Student: The target is the bacterial large ribosomal subunit protein uL22: METKATLRYGRIGPQKVRDIGVLILGKEAKIALGLLANLQRRGAFILAKLIKSALSNAKSKNPKTTPEDFYLKTVVVDGGPVAKRSRAAAMGRSTSIKKRTSHITVVLANKKNGSKS

The starting design is a 78-residue minibinder: PEEDLERKLFYKDDGKGYILDFDKLSPEDKLELYAFAFRELVREVRDTPSSREALRSFREDLKEKERDYREDLRRRRQ

Computed backbone of the complex, before any changes:
């Protein structure tokens, strides 16, 4: 069983999301949330919100769901629109500031590992 | 070394995006990812009771990943 949550037009660049995603990929959702809560990075807040949303979605389908049942399987990041600030005010100069956005999906998967007998 | 691991994590690159997919990693790559992630987290997270607990749990999972890798190697000797 997998559950997911998506943020569209997130005000964060794809690389900044990747930097946090690699730190928690594969971890139990509960552990990941604990780590993200103690990182002073904007990407950590965004990913924590997405993980909580994905767990809430899973709990809606199965009320007995706990964060310990899931691990962070996949982070999909698509580059969103790049807003070029001051394009009209550039006055012939190429000094626009790029505001990168991202569409981010977090996929949590159920732990399927068999018992070790 | 970290750049090598990052390339293994990219499942798809369409110019602006990527996919981090844990299940596509070999046992060796999973171990490398966890060792890298643990080292970075120890350096970066705030030192609080909750972060200490989370890092302890991470370290236990790292030990389990190491055991899984060694078991996989033993099976492949056949």
């Amino acid at each position: 069983m997998e559950t997911k949550a998506t943020l569209r037009y997130g005000r964060i660049g794809p690389q900044k999301v990747r930097d946090i995603g690699v730190l928690i990929l594969g971890k139990e959702a509960k552990i990941a949330l604990g780590l993200l809560a103690n990182l002073q990075r904007r990407g950590a807040f965004i990913l924590a919100k997405l993980i909580k949303s994905a767990l809430s979605n899973a709990k809606s389908k199965n009320p007995k769901t706990t964060p310990e049942d899931f691990y962070l399987k996949t982070v999909v990041v698509d580059g969103g629109p790049v807003a070029k600030r001051s394009r009209a005010a550039a006055m012939g100069r190429s000094t626009s500031i790029k505001k990168r956005t991202s569409h981010i999906t977090v996929v949590l998967a159920n732990k399927k590992n068999g018992s070790k007998s | 070394p970290e750049e090598d691991l990052e390339r293994k994590l990219f499942y798809k690159d369409d110019g602006k995006g990527y996919i981090l997919d844990f299940d596509k990693l070999s046992p060796e790559d999973k171990l490398e990812l966890y060792a890298f992630a643990f080292r970075e987290l120890v350096r970066e997270v705030r030192d609080t009771p909750s972060s200490r607990e989370a890092l302890r749990s991470f370290r236990e999972d790292l030990k389990e990943k190491e055991r899984d890798y060694r078991e996989d190697l033993r099976r492949r000797r056949q």

How does it sit?

Tutor: All structures and binding effects here are computed predictions, not measurements. The binder's second strand and the following loop pair with a target strand: Tyr18, Leu20 and Phe22 form backbone hydrogen bonds with target Val77, Val75 and Lys73. Its second helix covers target Val22, Leu23, Leu25 and Leu39, the next loop holds target Asn38, and its third helix lies against target Ile31 and Leu35.

Student: What do the binder mutations Tyr18→Phe, Ile19→Phe and Ser50→Gln do?

Tutor: Predicted affinity hardly changes, so the starting design remains the current lead. Lacking the hydroxyl, Phe18 loses hydrogen bonds to the backbone of target Pro14 and Arg18. Phe19 adds contact with target Thr74, and Gln50 with target Gly34, perhaps compensating.

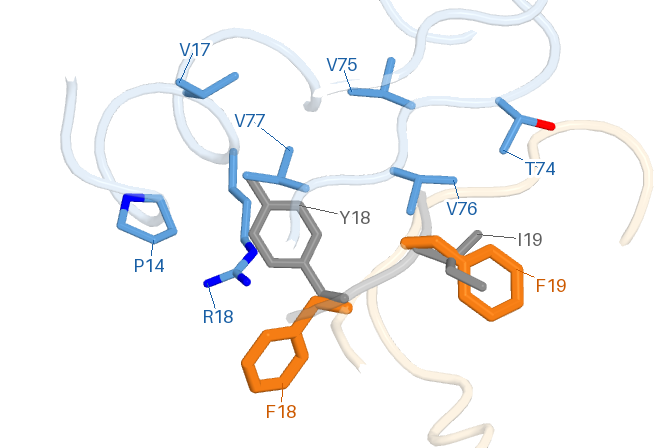
Tyr18→Phe and Ile19→Phe near target Arg18, Thr74 and Val76, with old side chains gray, new ones orange and target residues blue. Only one of the repeated predictions is pictured each time, with dashes for its possible hydrogen bonds; the text counts only contacts that most of the models share.

Student: What about Glu44→Asp with Ala54→Phe?

Tutor: They are expected to reduce affinity greatly. Glu44 forms a salt bridge with target Arg41, and Ala54 rests against target Leu35. The variant has no reliable modelled placement, so crowding by the ring is only a guess.

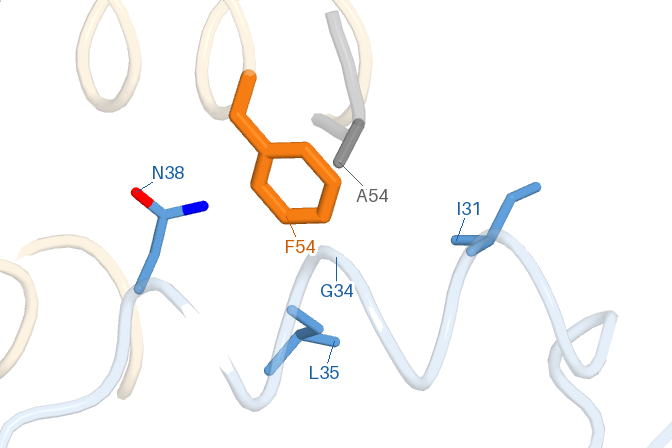
Ala54→Phe near target Ile31, Leu35 and Asn38.

Student: And Leu20→Tyr with Glu44→Arg?

Tutor: Affinity is expected to stay about level. Tyr20 keeps leucine's contacts and adds a hydrogen bond to target Arg18's backbone, while Arg44 replaces the salt bridge with a like charge beside target Arg41. Gain and loss may cancel.

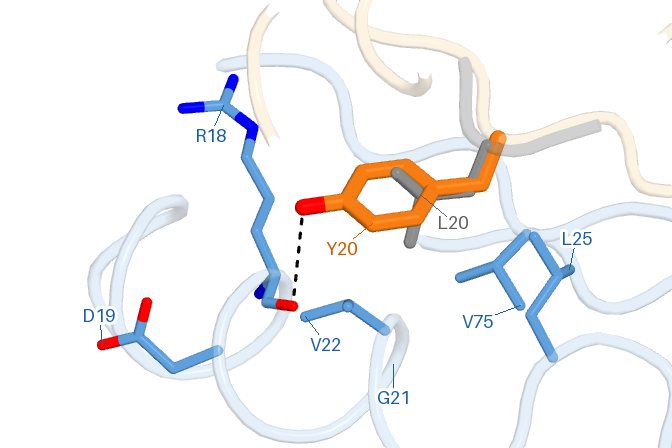
Leu20→Tyr near target Arg18, Val22 and Leu25.

Student: How do Asp23→Gln, Val45→Lys and Phe58→Gln fare?

Tutor: A large reduction in affinity is expected. In the current lead, Asp23 hydrogen-bonds to target Tyr71, Val45 touches target Leu39, and Phe58 touches target Leu35. The variant cannot be placed with confidence, but putting polar groups against those leucines plausibly costs hydrophobic packing.

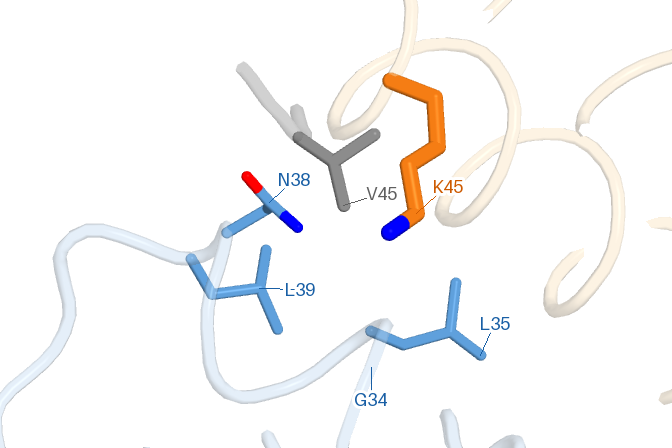
Val45→Lys, overlaid on the earlier pose, near target Asn38 and Leu39.

Student: Leu20→Ile with Phe22→Asp?

Tutor: This pair is expected to reduce affinity sharply. Both original side chains lie against target Leu25. No dependable arrangement emerges, though isoleucine's branching might fit poorly, and aspartate would bring a charge to a largely nonpolar patch.

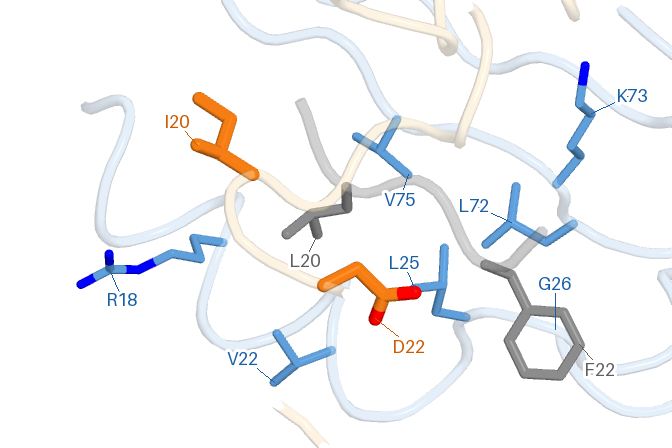
Leu20→Ile and Phe22→Asp, overlaid on the earlier pose, near target Val22, Leu25 and Lys73.

Student: What happens with Glu6→Asn, Lys16→Tyr and Ala37→Leu?

Tutor: Expected affinity falls steeply. In the current lead, Glu6 pairs with target Arg18, Lys16's backbone bonds to target Gly79, and Ala37 sits against target Leu23. Leucine may be too large there, but the variant's placement is uncertain and no mutation is isolated.

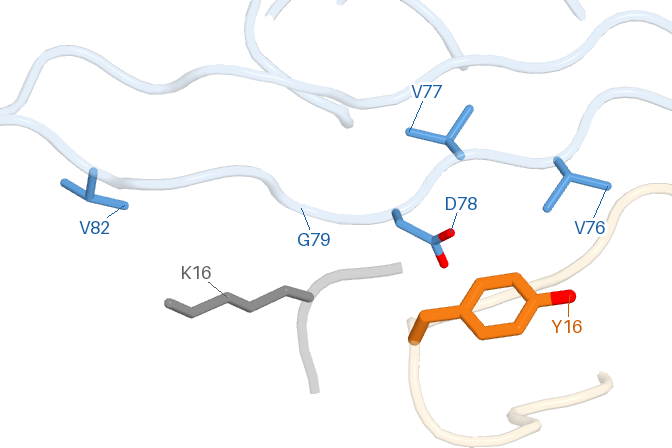
Lys16→Tyr, overlaid on the earlier pose, near target Val76, Asp78 and Gly79.

Student: And Ala37→Phe with Glu44→Gln?

Tutor: These too are expected to reduce affinity greatly, with no trustworthy structure to inspect. Glutamine cannot form the salt bridge to target Arg41, but the Arg44 variant tolerates that loss. Suspicion therefore falls on bulk at binder position 37.

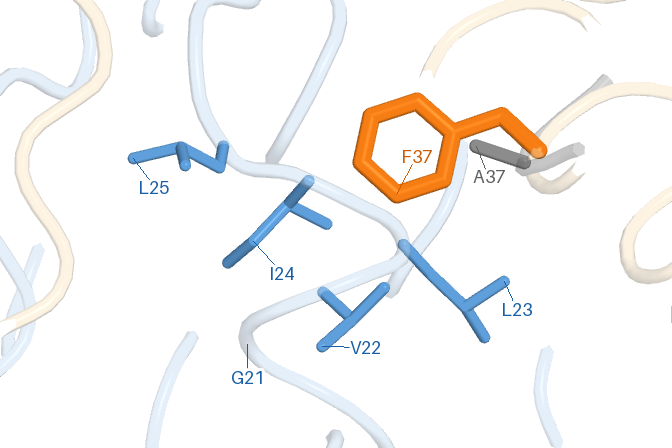
Ala37→Phe near target Val22, Leu23 and Leu25.

Student: What about Glu3→Arg with Glu6→Ala?

Tutor: They are expected to enhance affinity, and this variant becomes the current lead. In the first helix, Arg3 reaches target Gln15, whereas Glu3 has no steady partner. Ala6 gives up the salt bridge to target Arg18, while binder Asp21 gains one with target Lys73. Removing negative charges near target Asp19 may help, though neither mutation can be credited alone.

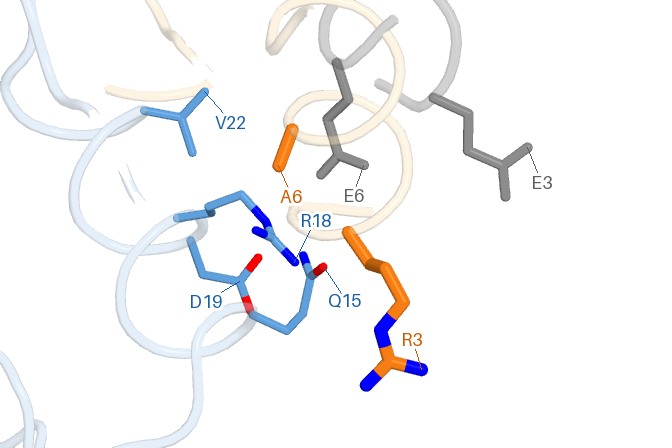
Glu3→Arg and Glu6→Ala near target Gln15, Arg18 and Asp19.

Student: From there, Glu2→Gln, Asp23→Glu and Leu33→Phe?

Tutor: The combination is expected to reduce affinity. Gln2 loses glutamate's salt bridge to target Arg41, which may outweigh relieving repulsion from target Asp19. Glu23 still hydrogen-bonds to target Tyr71 but no longer packs against it, and Phe33 touches the same residues as leucine.

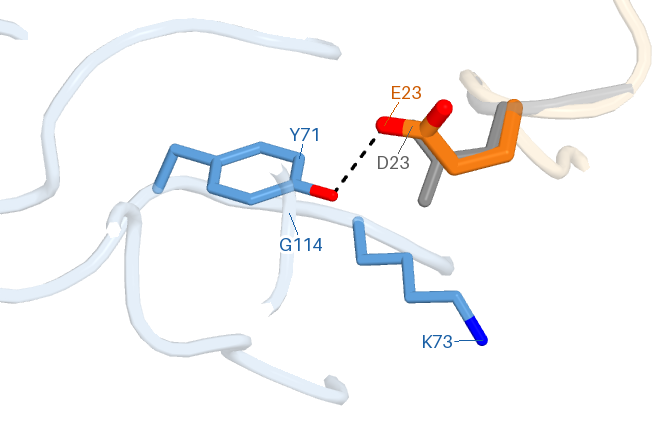
Asp23→Glu near target Tyr71 and Lys73.

Student: Tyr34→Phe with Ala54→Gln?

Tutor: No appreciable change in affinity is predicted. Phe34 loses hydrogen bonds to the backbone of target Leu25 and Gly26. Gln54 adds contact with target Ile31 and Gly34 and bonds to target Leu35's backbone, but binder Thr48 and Ser50 lose their bonds to target Asn38, suggesting an even trade.

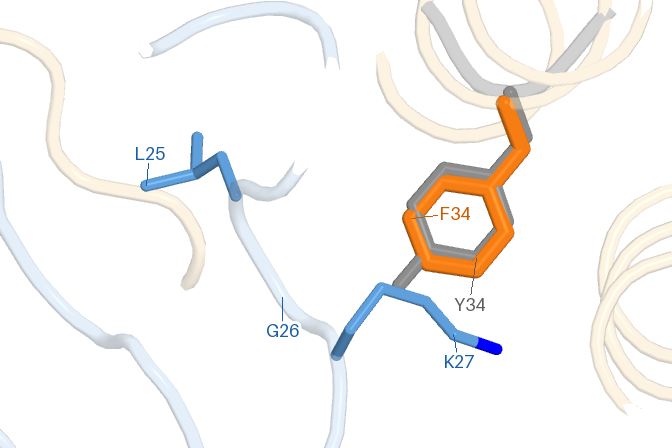
Tyr34→Phe near target Leu25, Gly26 and Lys27.

Student: How about Phe22→Thr with Ala37→Tyr?

Tutor: Affinity is expected to drop a long way. Threonine removes the ring covering target Leu25 and Gly26, and tyrosine adds bulk facing target Leu23. Either could be responsible, and the modelled complex is too uncertain to say.

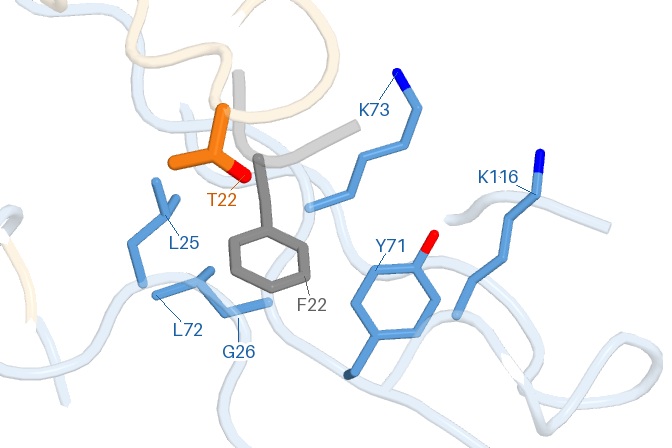
Phe22→Thr, overlaid on the earlier pose, near target Leu25, Gly26 and Tyr71.

Student: Leu5→Lys with Lys16→Arg?

Tutor: These should leave predicted affinity much as it is. Binder position 5 has no steady target contact either way, and position 16 goes from grazing target Val76 to grazing target Asp78. Both seem peripheral.

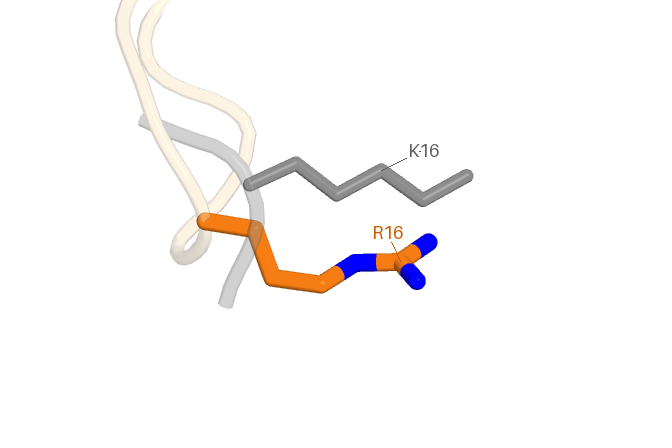
Lys16→Arg, with no target residue close enough to be drawn.

Student: And Phe22→Lys with Glu44→Ile?

Tutor: Reduced affinity is expected. Lys22 keeps the backbone bond to target Lys73 and still touches target Leu25, but neighbouring binder Asp23 loses its hold on target Tyr71 and Lys73. Ile44 retains contact with target Leu39 without the salt bridge. Both losses may contribute.

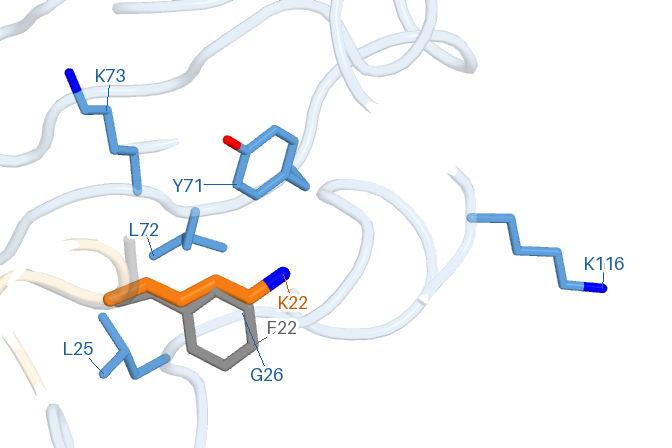
Phe22→Lys near target Leu25, Tyr71 and Lys73.

Student: What do Phe36→Val, Ser50→Gln and Phe58→Leu do?

Tutor: Together they are expected to enhance affinity, and all three join the current lead. Gln50 keeps the hydrogen bond to target Asn38 and adds contact with target Gly34. Like the rings they replace, Val36 only brushes target Leu23 and Leu58 rests on target Lys27. Elsewhere, binder Arg3 gains a salt bridge with target Asp19. Gln50 also appears in an earlier neutral variant, so the source of the gain is unclear.

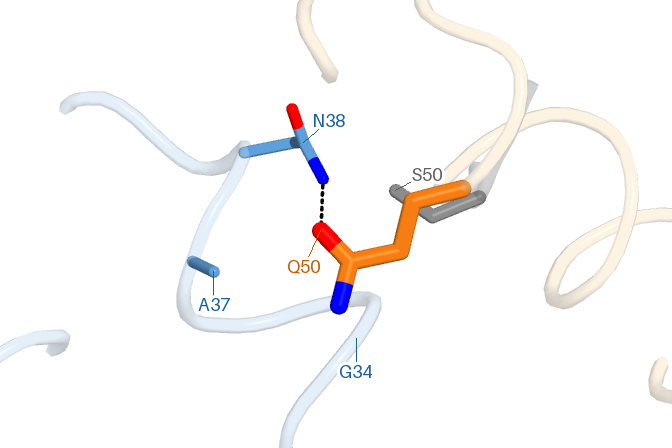
Ser50→Gln near target Gly34, Ala37 and Asn38.

Student: Lys16→Gly with Tyr34→Phe?

Tutor: Expected affinity is essentially unchanged. Binder position 16 stays marginal, while Phe34 exchanges a hydrogen bond to target Gly26 for packing against it. Again the hydroxyl looks dispensable.

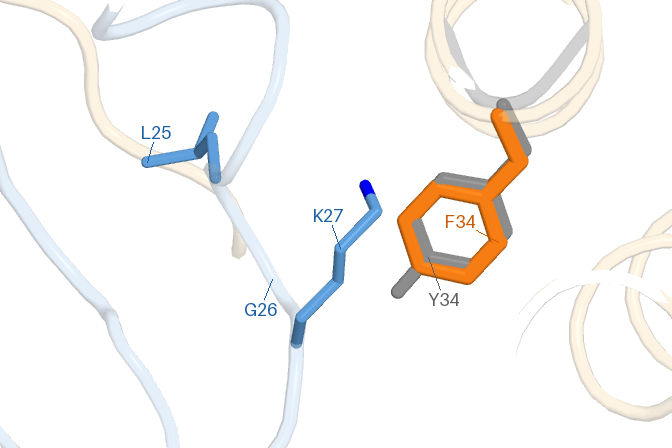
Tyr34→Phe beside target Gly26 and Lys27.

Student: What about Tyr18→Thr with Phe22→His?

Tutor: This variant is expected to enhance affinity and becomes the current lead. Threonine, which generally suits strands, keeps the backbone pairing and adds hydrogen bonds to target Arg18 and target Val77's backbone. His22 preserves phenylalanine's contacts with target Leu25, Gly26 and Lys73. The new bonds offer a plausible explanation, but the two effects cannot be separated.

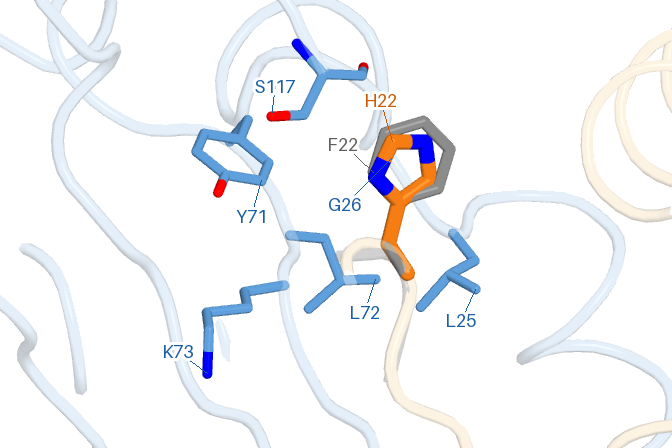
Phe22→His near target Leu25, Gly26 and Lys73.

Student: Which design is best overall?

Tutor: The one carrying Glu3→Arg, Glu6→Ala, Tyr18→Thr, Phe22→His, Phe36→Val, Ser50→Gln and Phe58→Leu: PERDLARKLFYKDDGKGTILDHDKLSPEDKLELYAVAFRELVREVRDTPQSREALRSLREDLKEKERDYREDLRRRRQ

Its interface is modelled confidently, and these mutations are expected to enhance affinity greatly over the start.

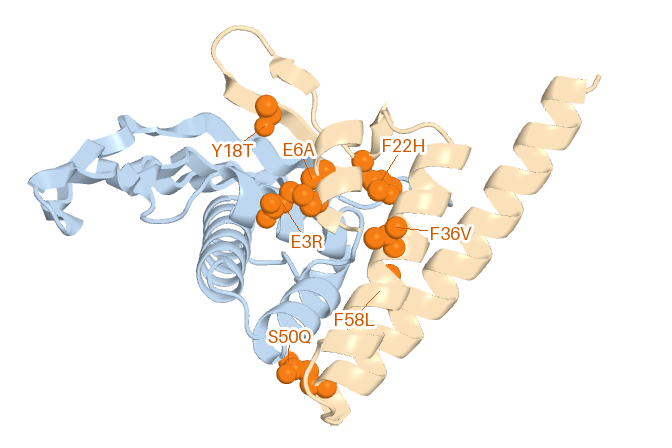
The final complex, with the target pale blue, the binder pale orange and side chains differing from the start as orange spheres.

Student: So what does this target want from a binder?

Tutor: The predictions favor backbone pairing through binder positions 18, 20 and 22, with threonine at 18, a hydrophobic side chain such as leucine at 20 and a flat ring at 22. They favor nonpolar packing from Leu33, Leu41, Val45 and Leu55, and a small Ala37 against target Leu23. Around that core, Asp23 bonds to target Tyr71, while Arg46's backbone, Thr48 and Gln50 hold target Asn38. Complementary charges complete the interface: Glu2 and Glu44 with target Arg41, Arg3 with target Asp19, and Asp21 with target Lys73.

The predictions disfavor enlarging binder position 37 or removing the ring at 22 and, more tentatively, an aromatic at 54 or polar residues at 45 and 58. Since every variant combines mutations, each of these preferences is an inference.